Nanobody edits against an EthD domain-containing protein

The chemical problem at this site was to cover a surface where nonpolar side chains lie beside acidic ones. Burying the nonpolar groups is generally favorable, whereas a carboxylate cut off from water needs a polar partner. The target was an EthD domain-containing protein from Herpotrichiellaceae, possibly a single domain of it, and the binder was a nanobody. All structures and changes in binding described here were computed from modelled interfaces, and none was measured.

Target sequence: MPYITMVAYPDTPTATFDEEYYVHKHLPMVFQQWEMYGLLDWKVIKFDKNPGDSRPYIAASYMTWNSAESFKTATATDSMVLMIEDLKNFSNIEPVFLNGSIIGSR

Starting nanobody: EVQLVESGGGQVETGGSLRLSCQASGSTSPFFVSAWFRQRPGKEREFVATIFWGQGLTTYGSSVKGRFTISRDNAKSTVYLQMNSLKPEDTAVYYCYAYKIGFSSWGQGTQVTVSS

Backbone model:
Amino acid sequence: MPYITMVAYPDTPTATFDEEYYVHKHLPMVFQQWEMYGLLDWKVIKFDKNPGDSRPYIAASYMTWNSAESFKTATATDSMVLMIEDLKNFSNIEPVFLNGSIIGSR
Amino acid sequence: EVQLVESGGGQVETGGSLRLSCQASGSTSPFFVSAWFRQRPGKEREFVATIFWGQGLTTYGSSVKGRFTISRDNAKSTVYLQMNSLKPEDTAVYYCYAYKIGFSSWGQGTQVTVSS
């Protein structure tokens, strides 16, 4: 069953987020490292602000895996350090992880 | 500046246990992630375990899953690696790694030797 992993970046008063680097450097590197373990695709969402309000998150990545086991295998590799160390090149935000199975689609 | 100090290494017989500690000093904010790596003689550094401090998510290298447990103590700014069912192949220098925004740091390493 397909498995979804999301990496979401909270919107805070001091937050910085380089979306060009994230889309053109970071996510391509992630895909290069994890495609062999069953990462199928990725998307990046830039969230709109609500009128008169802040948004909870600036942006998130949305990754589809062929299985939860594939995700567990990929994350049990040295690639995790590469991805963590790359964070400083695009953001000062420590992200939140949201992972799960699809329970409905059309 | 954050400094990481590993302790708890030493010699143990096959099948034995050790508990490694990695204590951070000079920081009042929590880390985002901590990890253990090891370097076996003549080998490249390899991943052992990771813990994300906020959500408590853990991951393990395939060679240690089920035998090693990573944990943290926020009050002491300390990460632990409980190593059970040790094998000669676990003989290595074990390094602690920690990251937070603006800082990453590696410890100097602690030797673990598993005798047959």

Numbering runs sequentially along each chain rather than by an antibody scheme. The target presented helical residues including Met80, Val81, Ile84, Glu85 and Leu87, a loop carrying Asn92, Glu94 and Pro95, and a strand with Val96 and Phe97. The nanobody met these with all three CDR loops and part of its framework. Edited residues always belong to the binder. Each candidate was built on, and compared with, the current lead, initially the starting design.

Ser104Lys, in CDR3, was predicted to be neutral. The serine had hydrogen-bonded to target Glu85, and lysine lay against that glutamate and formed a salt bridge. Contact with target Leu87 passed from binder Tyr99 to Phe32. One polar link had apparently replaced another, and the edit was not kept.

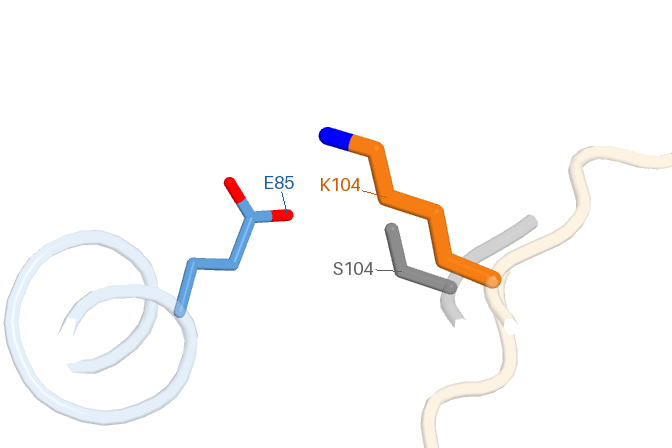
Ser104Lys beside target Glu85, with the old side chain gray, the new one orange and target residues blue. Only one of the repeated predictions is pictured each time, with dashes for its possible hydrogen bonds; some don't hold up in repeat predictions, and the text doesn't count them.

In CDR2, Phe52Pro was predicted to be strongly deleterious. The phenyl ring had rested on target Met80, Ile84 and Phe97, but proline reached only Phe97. Binder Gln55 also lost its packing and hydrogen bond with Phe97. The smaller residue probably left this nonpolar patch poorly covered.

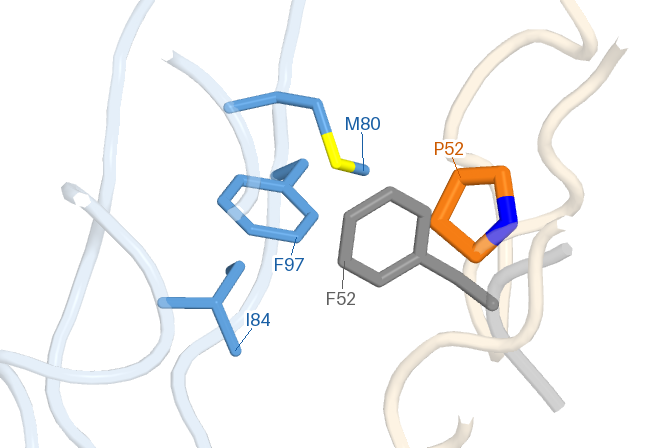
Phe52Pro with target Met80, Ile84 and Phe97.

The CDR3 edit Tyr99Phe was predicted to be beneficial and became the current lead. The ring kept its contacts with target Ile84 and Leu87 and added packing against Glu85. Tyrosine had made no hydrogen bond to the target, so removing its hydroxyl may have spared the cost of drawing a polar group out of water.

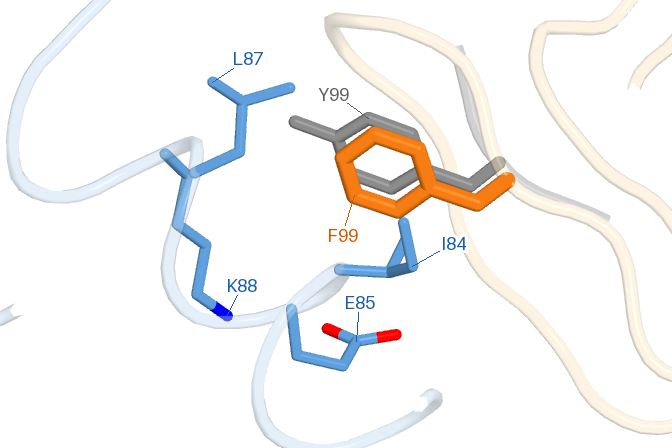
Tyr99Phe with target Ile84, Glu85, Leu87 and Lys88.

Phe52Gly proved strongly deleterious in the prediction. Phenylalanine touched target Ile84 and Phe97 in the current lead, while glycine held no stable contact. Binder Gln55 and Leu57 stopped packing on Phe97, and binder Tyr97 traded packing on Glu85 for Ile84. As with proline, losing the large ring seemed to unsettle its neighbors too.

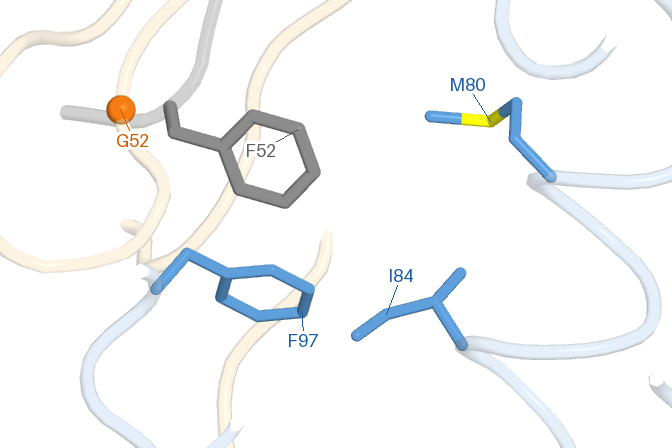
Phe52Gly with target Met80, Ile84 and Phe97.

Trp53Ser, also in CDR2, was predicted to be deleterious. Neither side chain touched the target consistently, but binder Leu57 came away from target Phe97. The tryptophan may have helped shape the loop, an indirect role that the contacts could not establish.

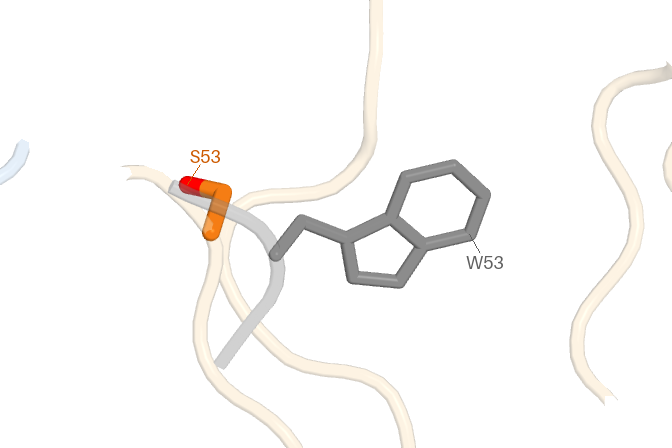
Trp53Ser, with no target residue near enough to be drawn.

For Phe32Ile, in CDR1, the predicted effect was strongly deleterious. The ring had lain against target Glu94, Pro95 and Phe97, and with isoleucine no reliable binding arrangement emerged. Nonpolar character alone was seemingly not enough where a flat ring had met the target's proline and phenylalanine.

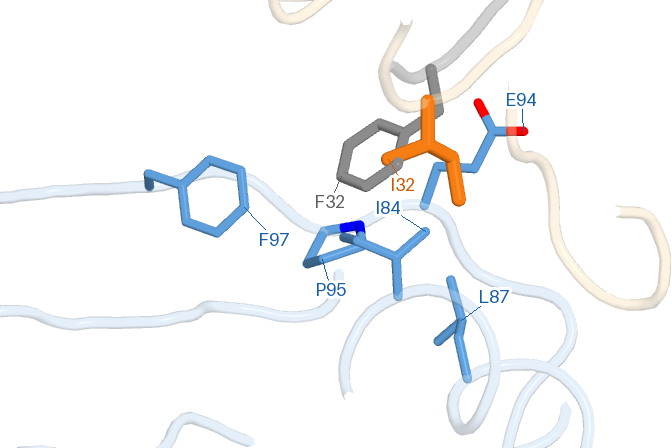
Phe32Ile laid onto the earlier design's pose, with target Ile84, Leu87, Glu94, Pro95 and Phe97.

Phe103Tyr was predicted to be deleterious. This CDR3 position made no lasting contact with the target either with or without the hydroxyl, so the contacts left the result unexplained.

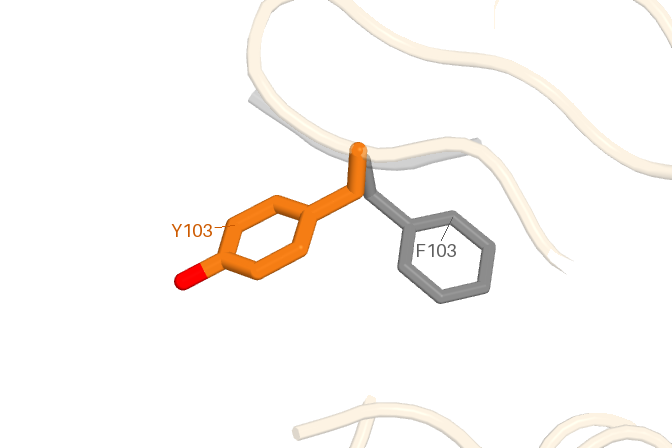
Phe103Tyr, with no target residue within drawing range.

The candidate carrying Ile101Thr, in CDR3, was predicted to be deleterious. Isoleucine had packed against target Leu87, Asn92 and Glu94, with a hydrogen bond from its backbone to Glu94. Threonine kept that bond and the Asn92 packing, and added hydrogen bonds to Glu94 and the Asn92 backbone. It lost packing on Leu87 and Glu94, while binder Phe99 left Glu85. The new bonds apparently did not pay for the altered fit.

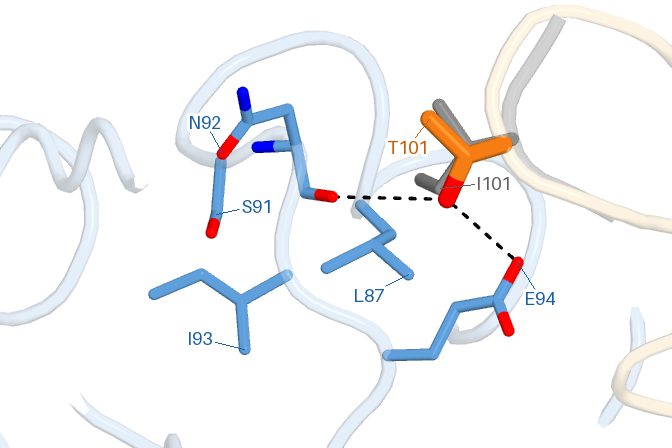
Ile101Thr with target Leu87, Ser91, Asn92, Ile93 and Glu94.

At the same position, Ile101Ser was predicted to be neutral. Only the backbone hydrogen bond to target Glu94 survived, and binder Phe99 again left Glu85. Elsewhere, binder Phe47 gained packing on Asp78, and Thr59 packed and hydrogen-bonded with target Thr75, perhaps compensating. Lost isoleucine packing alone therefore could not explain the threonine result. The current lead kept Ile101.

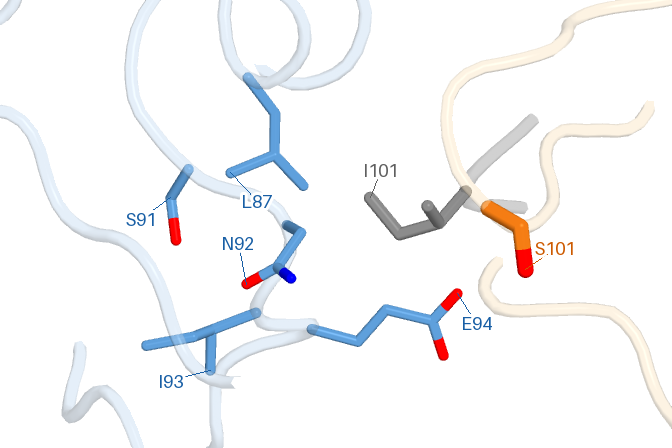
Ile101Ser with target Leu87, Ser91, Asn92, Ile93 and Glu94.

Ser104Asn was predicted to be strongly deleterious. The hydrogen bond to target Glu85 disappeared with nothing in its place, the binder shifted on the target, and framework Phe37 lost target Asp78. Asparagine can donate hydrogen bonds, but its geometry presumably did not suit this carboxylate as serine's and lysine's had.

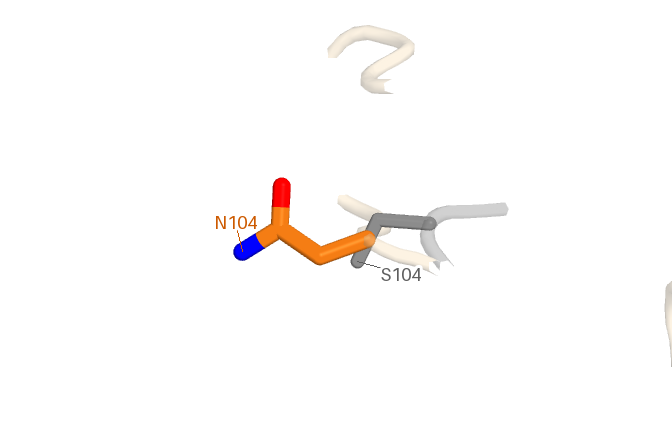
Ser104Asn with the old binder laid onto the new pose and no target residue close enough to be drawn.

A deleterious effect was predicted for Lys100Thr, in CDR3. Lysine had only grazed target Glu94, whereas threonine hydrogen-bonded to it, and binder Phe32 gained contact with Leu87. A positive charge near the glutamate may have been worth more than these additions.

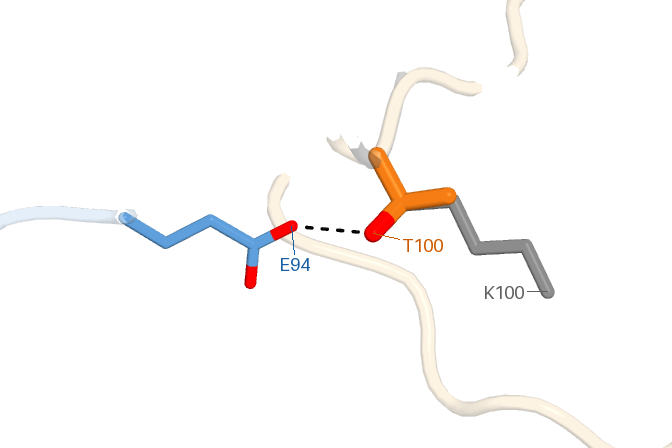
Lys100Thr with target Glu94.

Tyr97Arg, in CDR3, was predicted to be strongly deleterious. Tyrosine had packed against target Val81 and Glu85 while hydrogen-bonding to the latter, and the arginine candidate could not be placed on the target with confidence. A complementary charge was apparently no substitute for a rigid ring with a well-placed hydroxyl.

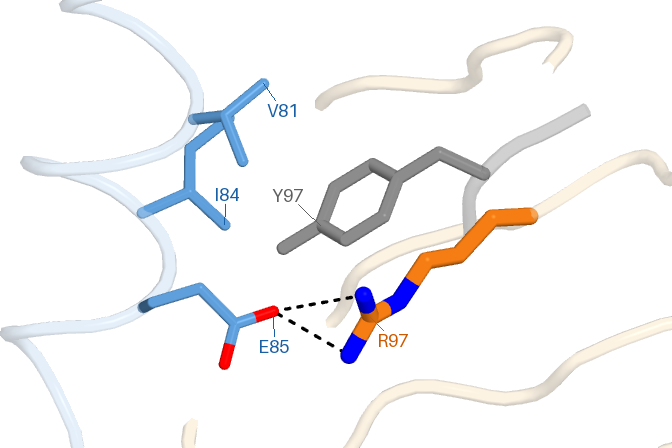
Tyr97Arg with target Val81, Ile84 and Glu85.

The prediction for Leu57Tyr, in CDR2, was neutral. Both side chains rested against target Phe97, suggesting that either an aliphatic or an aromatic surface could serve. The current lead stayed unchanged.

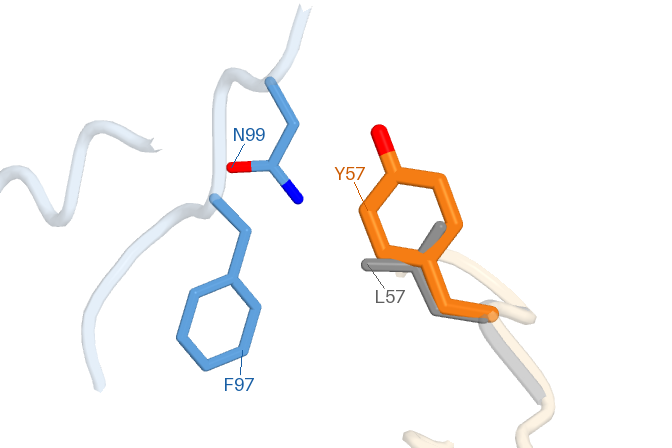
Leu57Tyr with target Phe97 and Asn99.

Nearby in CDR2, Gln55Ile was predicted to be strongly deleterious. Glutamine had packed against target Phe97 and hydrogen-bonded to its backbone. Isoleucine, whose side chain cannot make that bond, scarcely reached Phe97, and binder Leu57 lost contact as well. The amide had probably anchored this loop to the target strand.

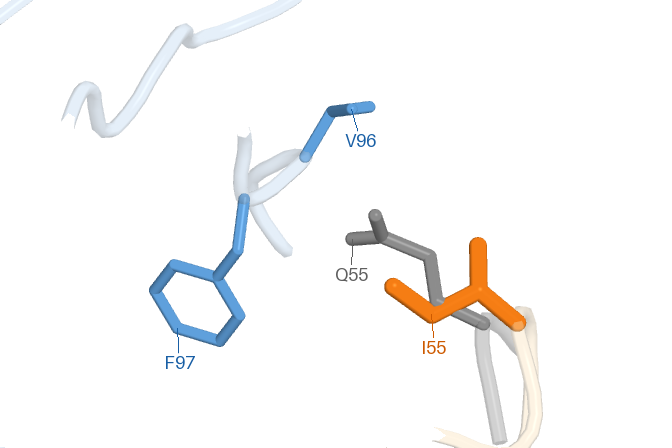
Gln55Ile with target Val96 and Phe97.

Ser104Gly was predicted to be strongly deleterious. It removed the hydroxyl that had bonded to target Glu85, and no dependable model of the complex resulted. Added backbone flexibility may have contributed, but the simplest reading across lysine, asparagine and glycine was that this position needed to keep its link to Glu85.

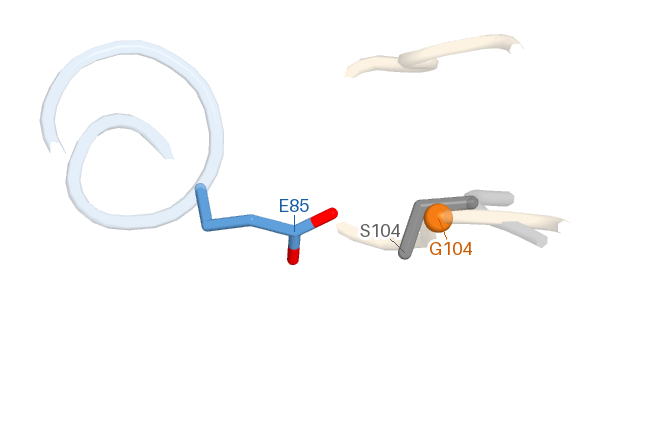
Ser104Gly laid onto the earlier design's pose, with target Glu85.

Lys100Arg was predicted to be beneficial and was carried forward as the current lead. Like lysine, arginine made only glancing contact with target Glu94, so the contacts did not account for the gain. Together with the threonine result, it was consistent with a preference for positive charge near this acidic loop residue.

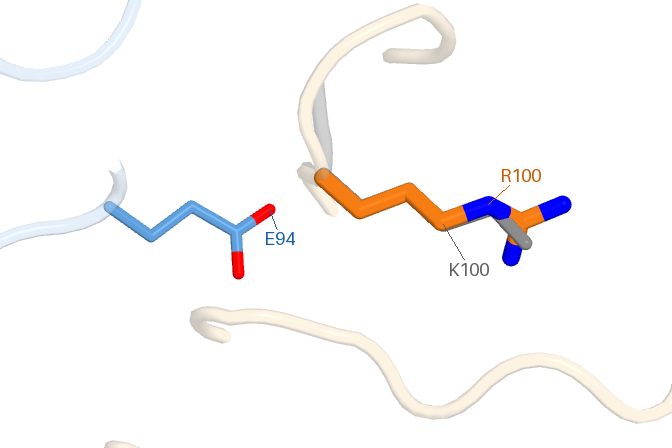
Lys100Arg with target Glu94.

With Phe32Tyr, the predicted outcome was strongly deleterious. Phenylalanine in the current lead touched target Ile84, Glu94, Pro95 and Phe97. Tyrosine gained a hydrogen bond to Glu94 but lost Ile84 and Phe97, while binder Thr50 left Met80 and Phe99 left Glu85. The hydroxyl probably displaced the ring from its nonpolar seat. Alongside isoleucine, this suggested a close fit to phenylalanine itself.

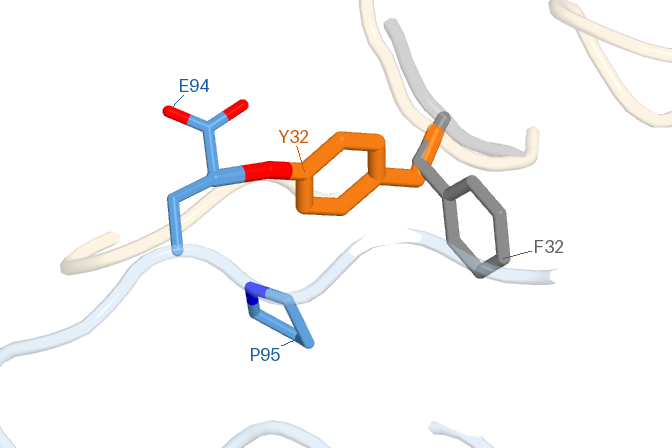
Phe32Tyr with the old binder laid onto the new pose, showing target Glu94 and Pro95.

The best design overall carried Tyr99Phe and Lys100Arg. It was predicted to bind far better than the starting nanobody, and its interface was modelled with confidence.

Final nanobody: EVQLVESGGGQVETGGSLRLSCQASGSTSPFFVSAWFRQRPGKEREFVATIFWGQGLTTYGSSVKGRFTISRDNAKSTVYLQMNSLKPEDTAVYYCYAFRIGFSSWGQGTQVTVSS

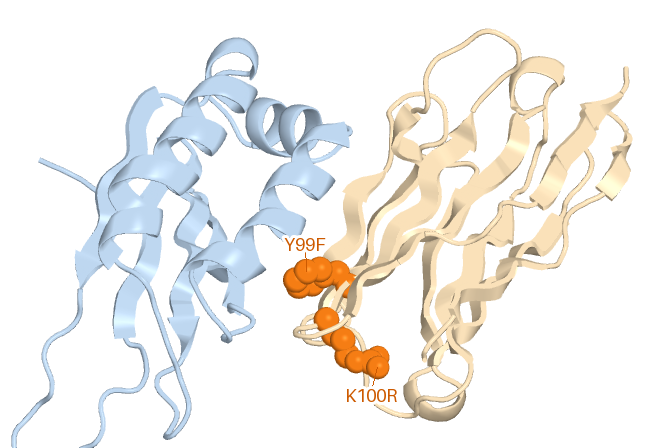
The final complex, with the target pale blue, the binder pale orange and the side chains that differ from the start as orange spheres.

For this target, the predictions favored phenylalanine at binder positions 32, 52 and 99, covering target Ile84, Leu87, Pro95 and Phe97. Around those rings they favored precisely placed polar groups: Gln55 for the target Phe97 backbone, and Tyr97 with Ser104 for Glu85. Arginine did best at 100, near Glu94. Lysine was tolerated at 104, tyrosine at 57, and serine at 101, where the backbone bond to Glu94 persisted. Binder Phe37, Phe47 and Trp106 packed against the target between Ala76 and Val81 but went untested.

The predictions argued against shrinking the rings at 32 and 52, placing hydroxyls on those at 32 and 99, replacing Tyr97 with arginine, or breaking the polar links from 55 and 104. They also favored keeping Trp53 and Phe103, although neither steadily touched the target. An extra hydrogen bond to Glu94 was no assurance of better predicted binding, since candidates that gained one at 32, 100 or 101 all fared worse.